Q: The target is a bacterial Dabb family protein, with this sequence: MLEHIVLFRFKPETTAYTKQKIVEDLLALKGKVPSIIDISAGPNFSDRNQGYEYGLVVRFADRQGLDSYQVHPDHQHIVHDLIRPSLADILAVDYEFPN

The starting antibody Fv is: VH: EVQLVESGGGLVKPGGSLRLSCAASGYTISKYETHWVRQAPGKGLEWIGYISPSGGYKHYNEKFKTRFTISVDKAKNSAYLQMNSLRAEDTAVYYCTRVKYSIFSPTYWGQGTLVTVSS VL: DIQMTQSPSSLSASVGDRVTITCRASEDIGIFLAWYQQKPGKVPKLLIYDASNLHTGVPSRFSGTGSGTDYTLTISSLQPEDVATYFCQQTGSKTSTFGQGTKLEIK

Computed backbone of the complex, before any changes:
Amino acid sequence: MLEHIVLFRFKPETTAYTKQKIVEDLLALKGKVPSIIDISAGPNFSDRNQGYEYGLVVRFADRQGLDSYQVHPDHQHIVHDLIRPSLADILAVDYEFPN
Amino acid sequence: EVQLVESGGGLVKPGGSLRLSCAASGYTISKYETHWVRQAPGKGLEWIGYISPSGGYKHYNEKFKTRFTISVDKAKNSAYLQMNSLRAEDTAVYYCTRVKYSIFSPTYWGQGTLVTVSS
Amino acid sequence: DIQMTQSPSSLSASVGDRVTITCRASEDIGIFLAWYQQKPGKVPKLLIYDASNLHTGVPSRFSGTGSGTDYTLTISSLQPEDVATYFCQQTGSKTSTFGQGTKLEIK
Repeated sequence: MLEHIVLFRFKPETTAYTKQKIVEDLLALKGKVPSIIDISAGPNFSDRNQGYEYGLVVRFADRQGLDSYQVHPDHQHIVHDLIRPSLADILAVDYEFPN
Repeated sequence: EVQLVESGGGLVKPGGSLRLSCAASGYTISKYETHWVRQAPGKGLEWIGYISPSGGYKHYNEKFKTRFTISVDKAKNSAYLQMNSLRAEDTAVYYCTRVKYSIFSPTYWGQGTLVTVSS
Repeated sequence: DIQMTQSPSSLSASVGDRVTITCRASEDIGIFLAWYQQKPGKVPKLLIYDASNLHTGVPSRFSGTGSGTDYTLTISSLQPEDVATYFCQQTGSKTSTFGQGTKLEIK
């Protein structure tokens, strides 16, 4: 099993609408990317957030599942058209754990 | 071992066309972004454009988008740069690069192929 | 396209000196800036990605800082093998742009 965890800090000019659309499109990947076991995303309400406004968690069976997700056309569309232009900062945590 | 080898450079007259090839080995080219970068002799680096792993997205430096086209051939594990309407100022070493999605920066570079545009 | 302006265009420094090179973006690019080293006659080599992350195998005397529009590459103690041209690259939009380069020489 593999957890892929991503934290987003958006540019000041990124609208609330754009942030919401990114979350909705990411969650919709569940039905489009076969390697996704589970996916969740939402606003970060922690006091210890260091400016990271949103989190994403995606679970895969292994590293090959993560790799296929990263290059999947529907994921690539979201990254290139919405996420990359909107982000000020990104932090990723990837770890494997026993089934 | 990851390698990229550019070929197809040479001397061409102004107004001519040339197709550069980028042969990838040690990895599957359709699993990474391929970027093209050029460097005129004694000058800096100039980003040309890229093609996505799926081949579905391409973006170009505005300067080149009407004359240059990037493509990928999965069967040959190769990328291509088609250059049309070449000018003297297109004289440069042309590099193909591999970009990992998670870094967005070229981490592997070919050795380059020289294109000379001259009468 | 996003313009990237490096300063200075060239500099000369002594072995052991602290060297700083700056890069300014015409628009907010967040942390998405990379630094490259190109030694004479060689291909460029990635030093730093995401403004401050040292690429594998790069000596720890290299460091990067900045976010938004202003970025700095620092060499804490210049070595003879650091003679090169240094480039920044913005990677925070659909397209990408290199700075014009900074040529570093030893006095």

A: All structures and binding outcomes here are computed predictions, not laboratory measurements.

Q: Numbering each chain sequentially, how would VH F104->L with VL G92->E alter engagement with the target?

A: It is predicted to weaken greatly. In CDR-L3, E92 gains a salt bridge to target K11, which glycine only brushes. But in CDR-H3, the smaller L104 keeps phenylalanine's contact with target R84 and loses V79. VH Y50 and Y57 also lose hydrogen bonds to target H80 and H77. Either change could be responsible, and neither is kept.

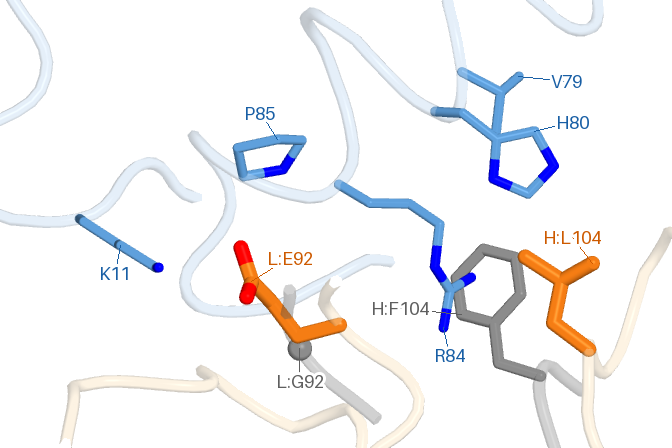
VL G92->E and VH F104->L near target K11, V79, H80, R84 and P85, with old side chains gray, new ones orange and target residues blue. These views use one predicted model apiece and draw its polar contacts as dashes; the discussion ignores those that don't recur across predictions.

Q: What does VH S102->N do to complex formation?

A: It is predicted to leave it essentially unaffected. Neither polar side chain makes steady target contact from this CDR-H3 position. VL F32 gains packing against target R84 without evident benefit, and the parent sequence stands.

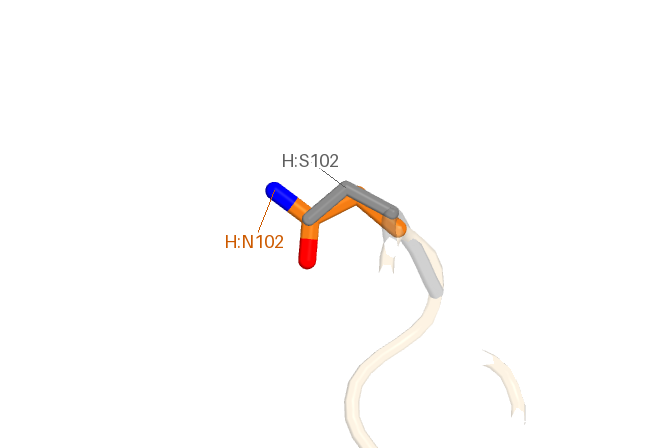
VH S102->N, with no target residue close enough to be drawn.

Q: After VH T107->D and VL T91->S, does the binder attach better?

A: No, it is expected to attach about as before. VH 107 stays out of steady contact. In CDR-L3, S91 forms a backbone hydrogen bond with target R84, which threonine only grazes, while VH Y50 loses its hydrogen bond to target H80. Gain and loss may cancel, and the pair is set aside.

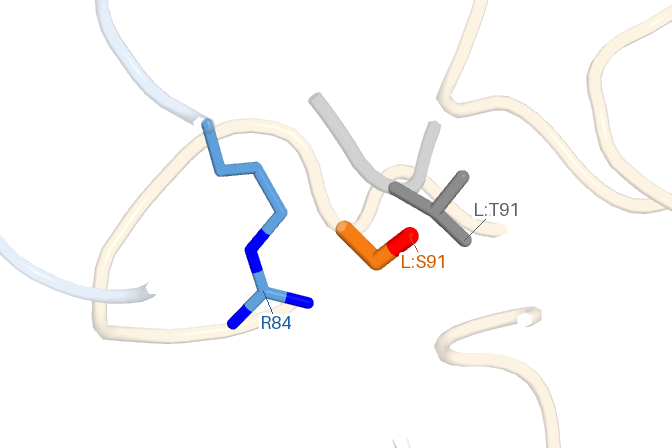
VL T91->S beside target R84.

Q: Do VH F104->V and VL I31->P make the binder less effective?

A: Yes, far less in the prediction, which finds no reliable bound arrangement. In the parent sequence, VH F104 rests on target V79 and R84, while VL I31 in CDR-L1 lies against target D89 and hydrogen-bonds to A88, backbone to backbone. Valine has less reach and proline constrains the backbone, so either could disrupt the fit. Both are dropped.

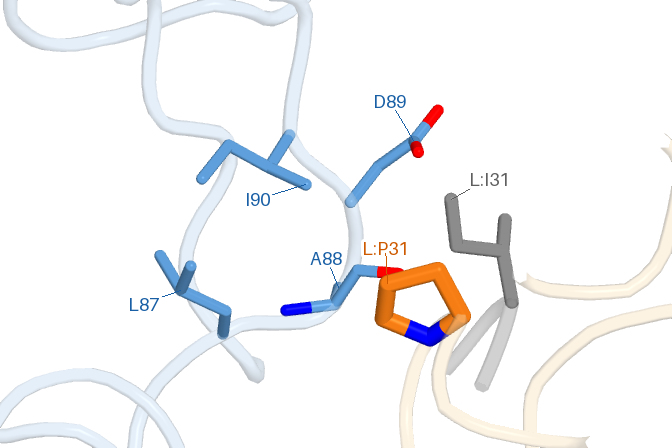
VL I31->P near target L87, A88, D89 and I90.

Q: How would VL F32->D with VL S93->E affect engagement?

A: Predicted engagement falls sharply, and the candidate's placement is uncertain. F32 in CDR-L1 normally covers target L87 and I90, a hydrophobic patch that probably suits aspartate poorly. S93 only skims target R84, and any attraction from glutamate fails to rescue the pair. The parent sequence stays.

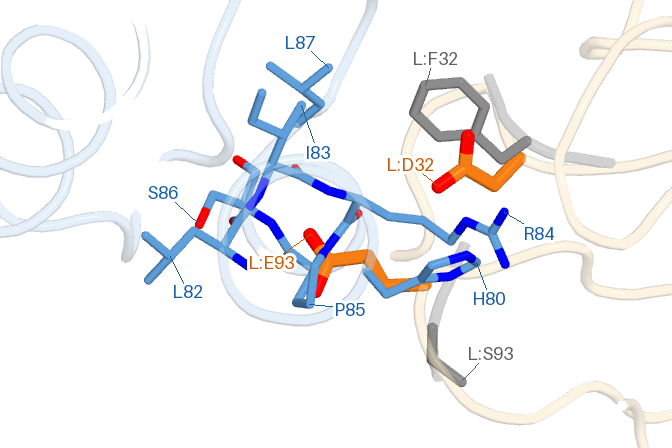
VL F32->D and S93->E, laid onto the parent sequence's pose, near target H80, R84, P85 and L87.

Q: What is the outlook for complex formation with VL G30->Y and VL I31->F?

A: It is predicted to be strongly disfavored, with no dependable model of the complex. G30 lies just beside target A88, where I31 makes its backbone hydrogen bond. Adjacent aromatic rings may crowd this close approach, though their effects cannot be separated. Neither is retained.

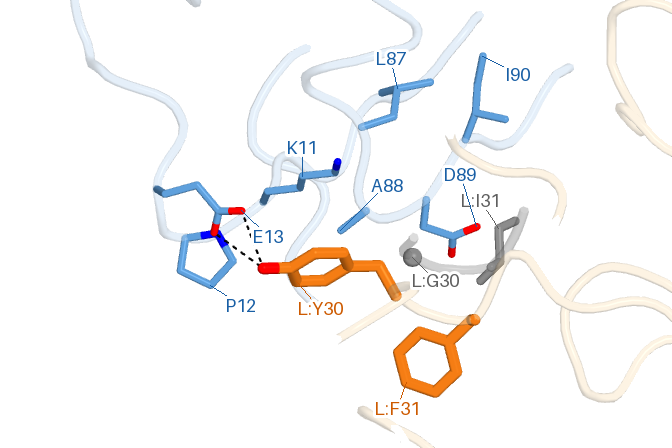
VL G30->Y and I31->F near target K11, L87, A88 and D89.

Q: Does the binder attach better with VH S52->N and VL I31->L?

A: No, it is expected to attach much less well, in no clear position. VH S52 in CDR-H2 makes only glancing contact with target Q76. Leucine preserves hydrophobicity at VL 31 but branches differently, which may matter beside target A88 and D89. Asparagine could also be the cause, and both are discarded.

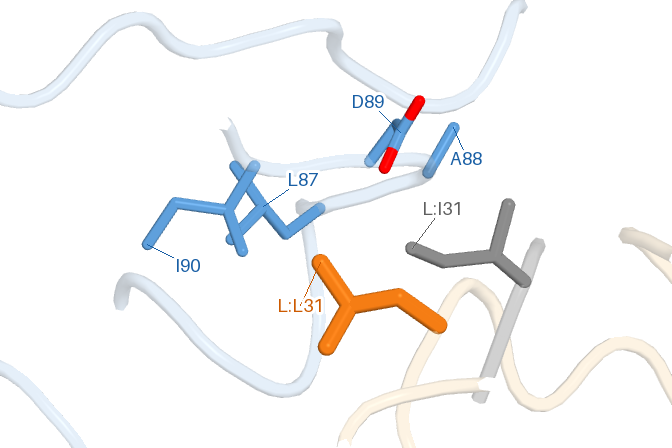
VL I31->L near target L87, A88, D89 and I90.

Q: Do VH S52->G and VL A51->T reduce the binder's effectiveness?

A: No, it is predicted to be about equally effective. Glycine gives up the faint contact with target Q76, and VL 51 in CDR-L2 has no steady contact either way. VH Y57 loses its hydrogen bond to target H77, while VL F32 gains packing on R84. The VH 52 hydroxyl seems dispensable, but the parent sequence stays.

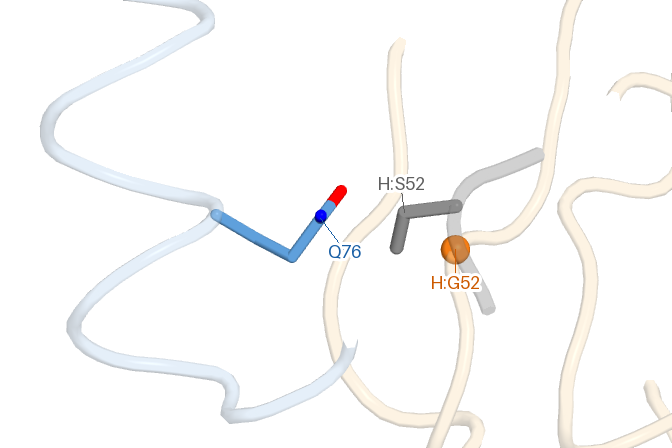
VH S52->G beside target Q76.

Q: How would engagement respond to VL F32->L with VL K94->H?

A: It is predicted to weaken severely, leaving the binding mode unresolved. Leucine removes the ring covering target L87 and I90. In CDR-L3, histidine replaces a long, positive side chain lying against the acidic target D81. Either loss could matter, and the candidate is dropped.

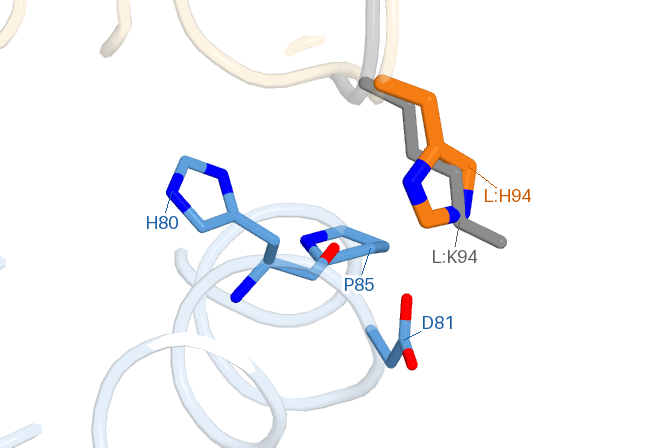
VL K94->H near target H80, D81 and P85.

Q: How does complex formation fare with VH Y101->P and VL F32->Y?

A: It is predicted to be heavily disfavored. VH Y101 in CDR-H3 spreads across target Q70, H75 and V79, whereas proline only grazes Q70, V71 and Q76. VL Y32 keeps target L87 and adds R84 but loses I90. VL T91 gains a hydrogen bond to target R84, while VH Y50 loses its bond to H80. Lost packing is a plausible cause, and neither change is kept.

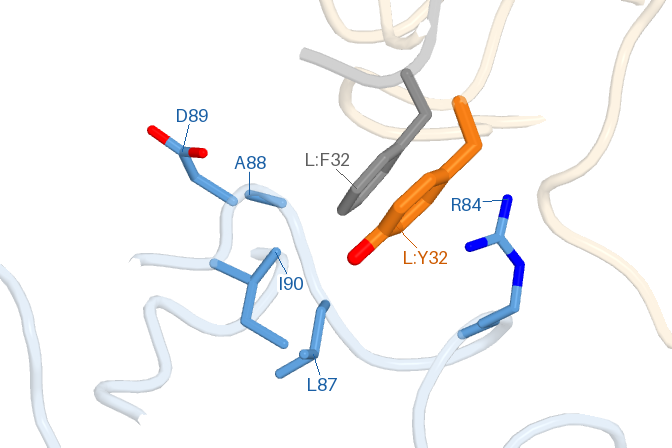
VL F32->Y near target R84, L87, A88, D89 and I90.

Q: With VL G92->S alone, does the binder attach better?

A: Yes, it is predicted to attach better. Glycine only brushes target K11, R84 and P85, while serine hydrogen-bonds to K11. That apparently outweighs VH P53 losing contact with target Q76. Glutamate also reaches K11 in the earlier pair, so that contact alone is no guarantee. S92 joins the parent sequence.

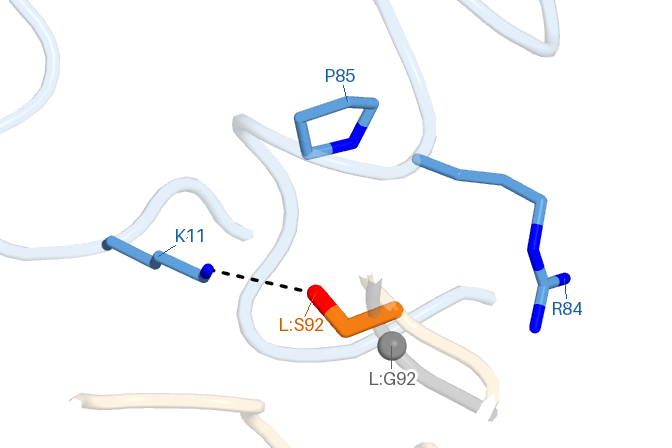
VL G92->S near target K11, R84 and P85.

Q: Do VL F32->L and VL S92->T make the binder less effective?

A: Yes, much less by prediction, with no trustworthy placement. The ring over target L87 and I90 is gone again, and threonine adds a methyl group beside the hydroxyl that bonds to K11. Both poor candidates containing L32 carry another change, so suspicion of leucine remains an inference. The parent sequence stands.

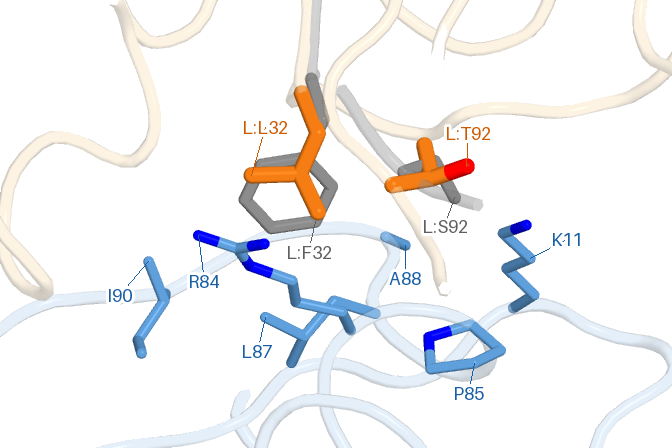
VL F32->L and S92->T near target K11, R84, L87 and I90.

Q: How would VL T91->S on its own affect engagement?

A: It is predicted to weaken it. In the current parent sequence, T91 makes a backbone hydrogen bond with target R84, which serine reduces to a light touch. VH E33 trades its hydrogen bond to target H80 for a salt bridge with R84, and VH Y101 loses Q70 and H75, suggesting a shifted fit. Serine is tolerated earlier, alongside VL G92 and VH D107, so its effect seems to depend on context. T91 stays.

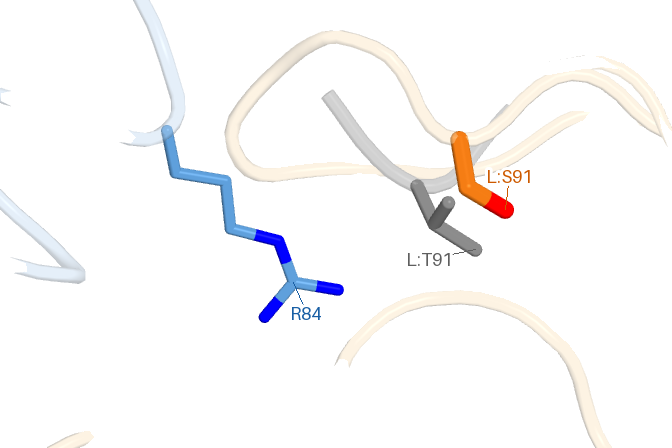
VL T91->S beside target R84.

Q: What happens to complex formation with VH P53->L and VL G30->D?

A: It is predicted to be strongly disfavored, and no convincing complex emerges. VH P53 sits against target V71 and may hold CDR-H2 in shape. VL G30 lies close to target K11, L87 and A88, perhaps leaving little room for a side chain. The cause is unresolved, and both changes are dropped.

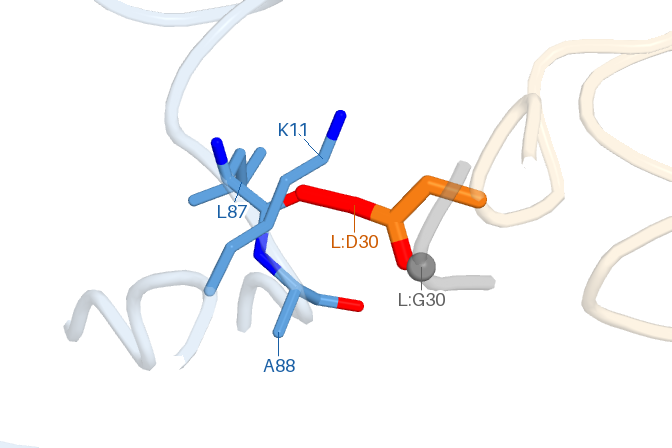
VL G30->D near target K11, L87 and A88.

Q: After VH K100->D and VL S96->W, does the binder attach better?

A: Yes, better attachment is predicted. VH 100 in CDR-H3 reverses charge without making steady target contact. In CDR-L3, tryptophan just reaches target H80, which serine does not. VH E33 gains packing on target H80 and VL K94 on D81, although VH Y50 loses its hydrogen bond to H80. A snugger fit there may help, but neither change can be credited alone. Both enter the parent sequence.

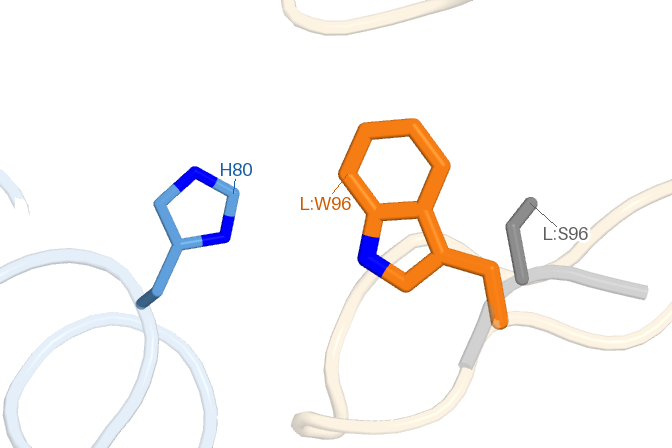
VL S96->W beside target H80.

Q: Do VH S54->Q and VL I29->V make the binder less effective?

A: No, it is predicted to be more effective. In CDR-H2, glutamine gives up serine's packing against target P73, while in CDR-L1 valine grazes target K11 just as isoleucine does. These contacts do not explain the gain. Both changes are carried forward.

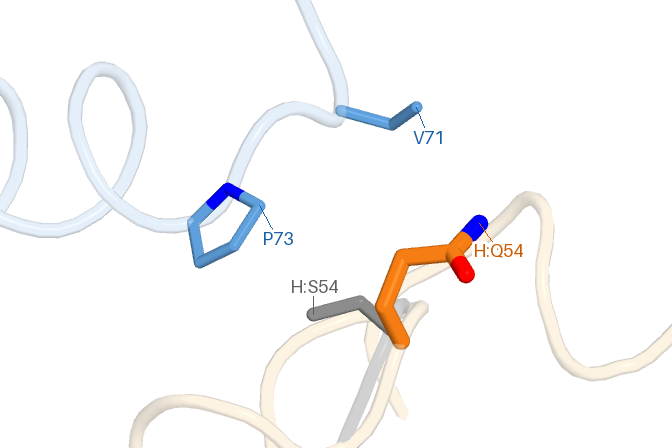
VH S54->Q near target V71 and P73.

Q: Which design is best overall?

A: That last candidate, which combines VH S54->Q and K100->D with VL I29->V, G92->S and S96->W. It is predicted to bind far better than the start, with a confidently modelled interface.

Its sequence is: VH: EVQLVESGGGLVKPGGSLRLSCAASGYTISKYETHWVRQAPGKGLEWIGYISPQGGYKHYNEKFKTRFTISVDKAKNSAYLQMNSLRAEDTAVYYCTRVDYSIFSPTYWGQGTLVTVSS VL: DIQMTQSPSSLSASVGDRVTITCRASEDVGIFLAWYQQKPGKVPKLLIYDASNLHTGVPSRFSGTGSGTDYTLTISSLQPEDVATYFCQQTSSKTWTFGQGTKLEIK

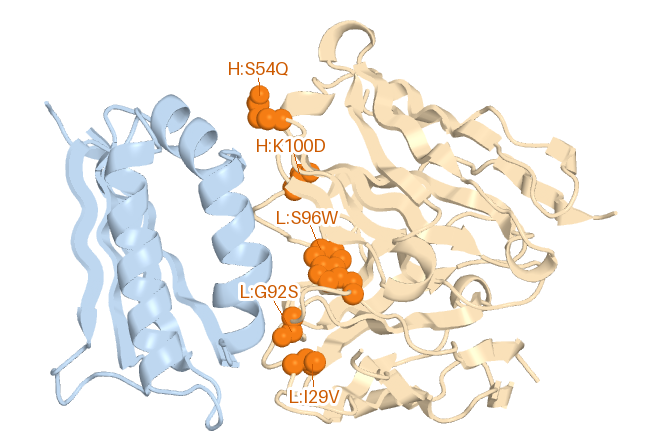
The whole final complex, with the target pale blue, the binder pale orange and side chains that differ from the start as orange spheres.

Q: What does this target want from a binder?

A: The predictions favor aromatic cover for its helical surface: VH Y101 on target Q70, H75 and V79, VH F104 on V79, H80 and R84, and VH Y57 on H77 and D81. Target H80 is also flanked by VH Y50 and VL W96 and hydrogen-bonds to VH E33, while the compact VH P53 meets target V71 and Q76.

Near the target's strand, they favor the ring of VL F32 over R84, L87 and I90, and VL I31 against D89 with its backbone bonded to A88. Small hydroxyl side chains suit CDR-L3, where VL T91 bonds to target R84 and VL S92 to K11 and the R84 backbone. The positive VL K94 forms a salt bridge with target D81. The clearest evidence, from single changes, favors serine over glycine at VL 92 and, alongside it, threonine over serine at VL 91.

The predictions argue against shrinking VH Y101 or F104, enlarging VL G30, or replacing VL I31 or F32, even conservatively, though all those warnings come from paired changes. They also suggest that a new salt bridge is a poor trade when established packing and hydrogen bonds are lost with it.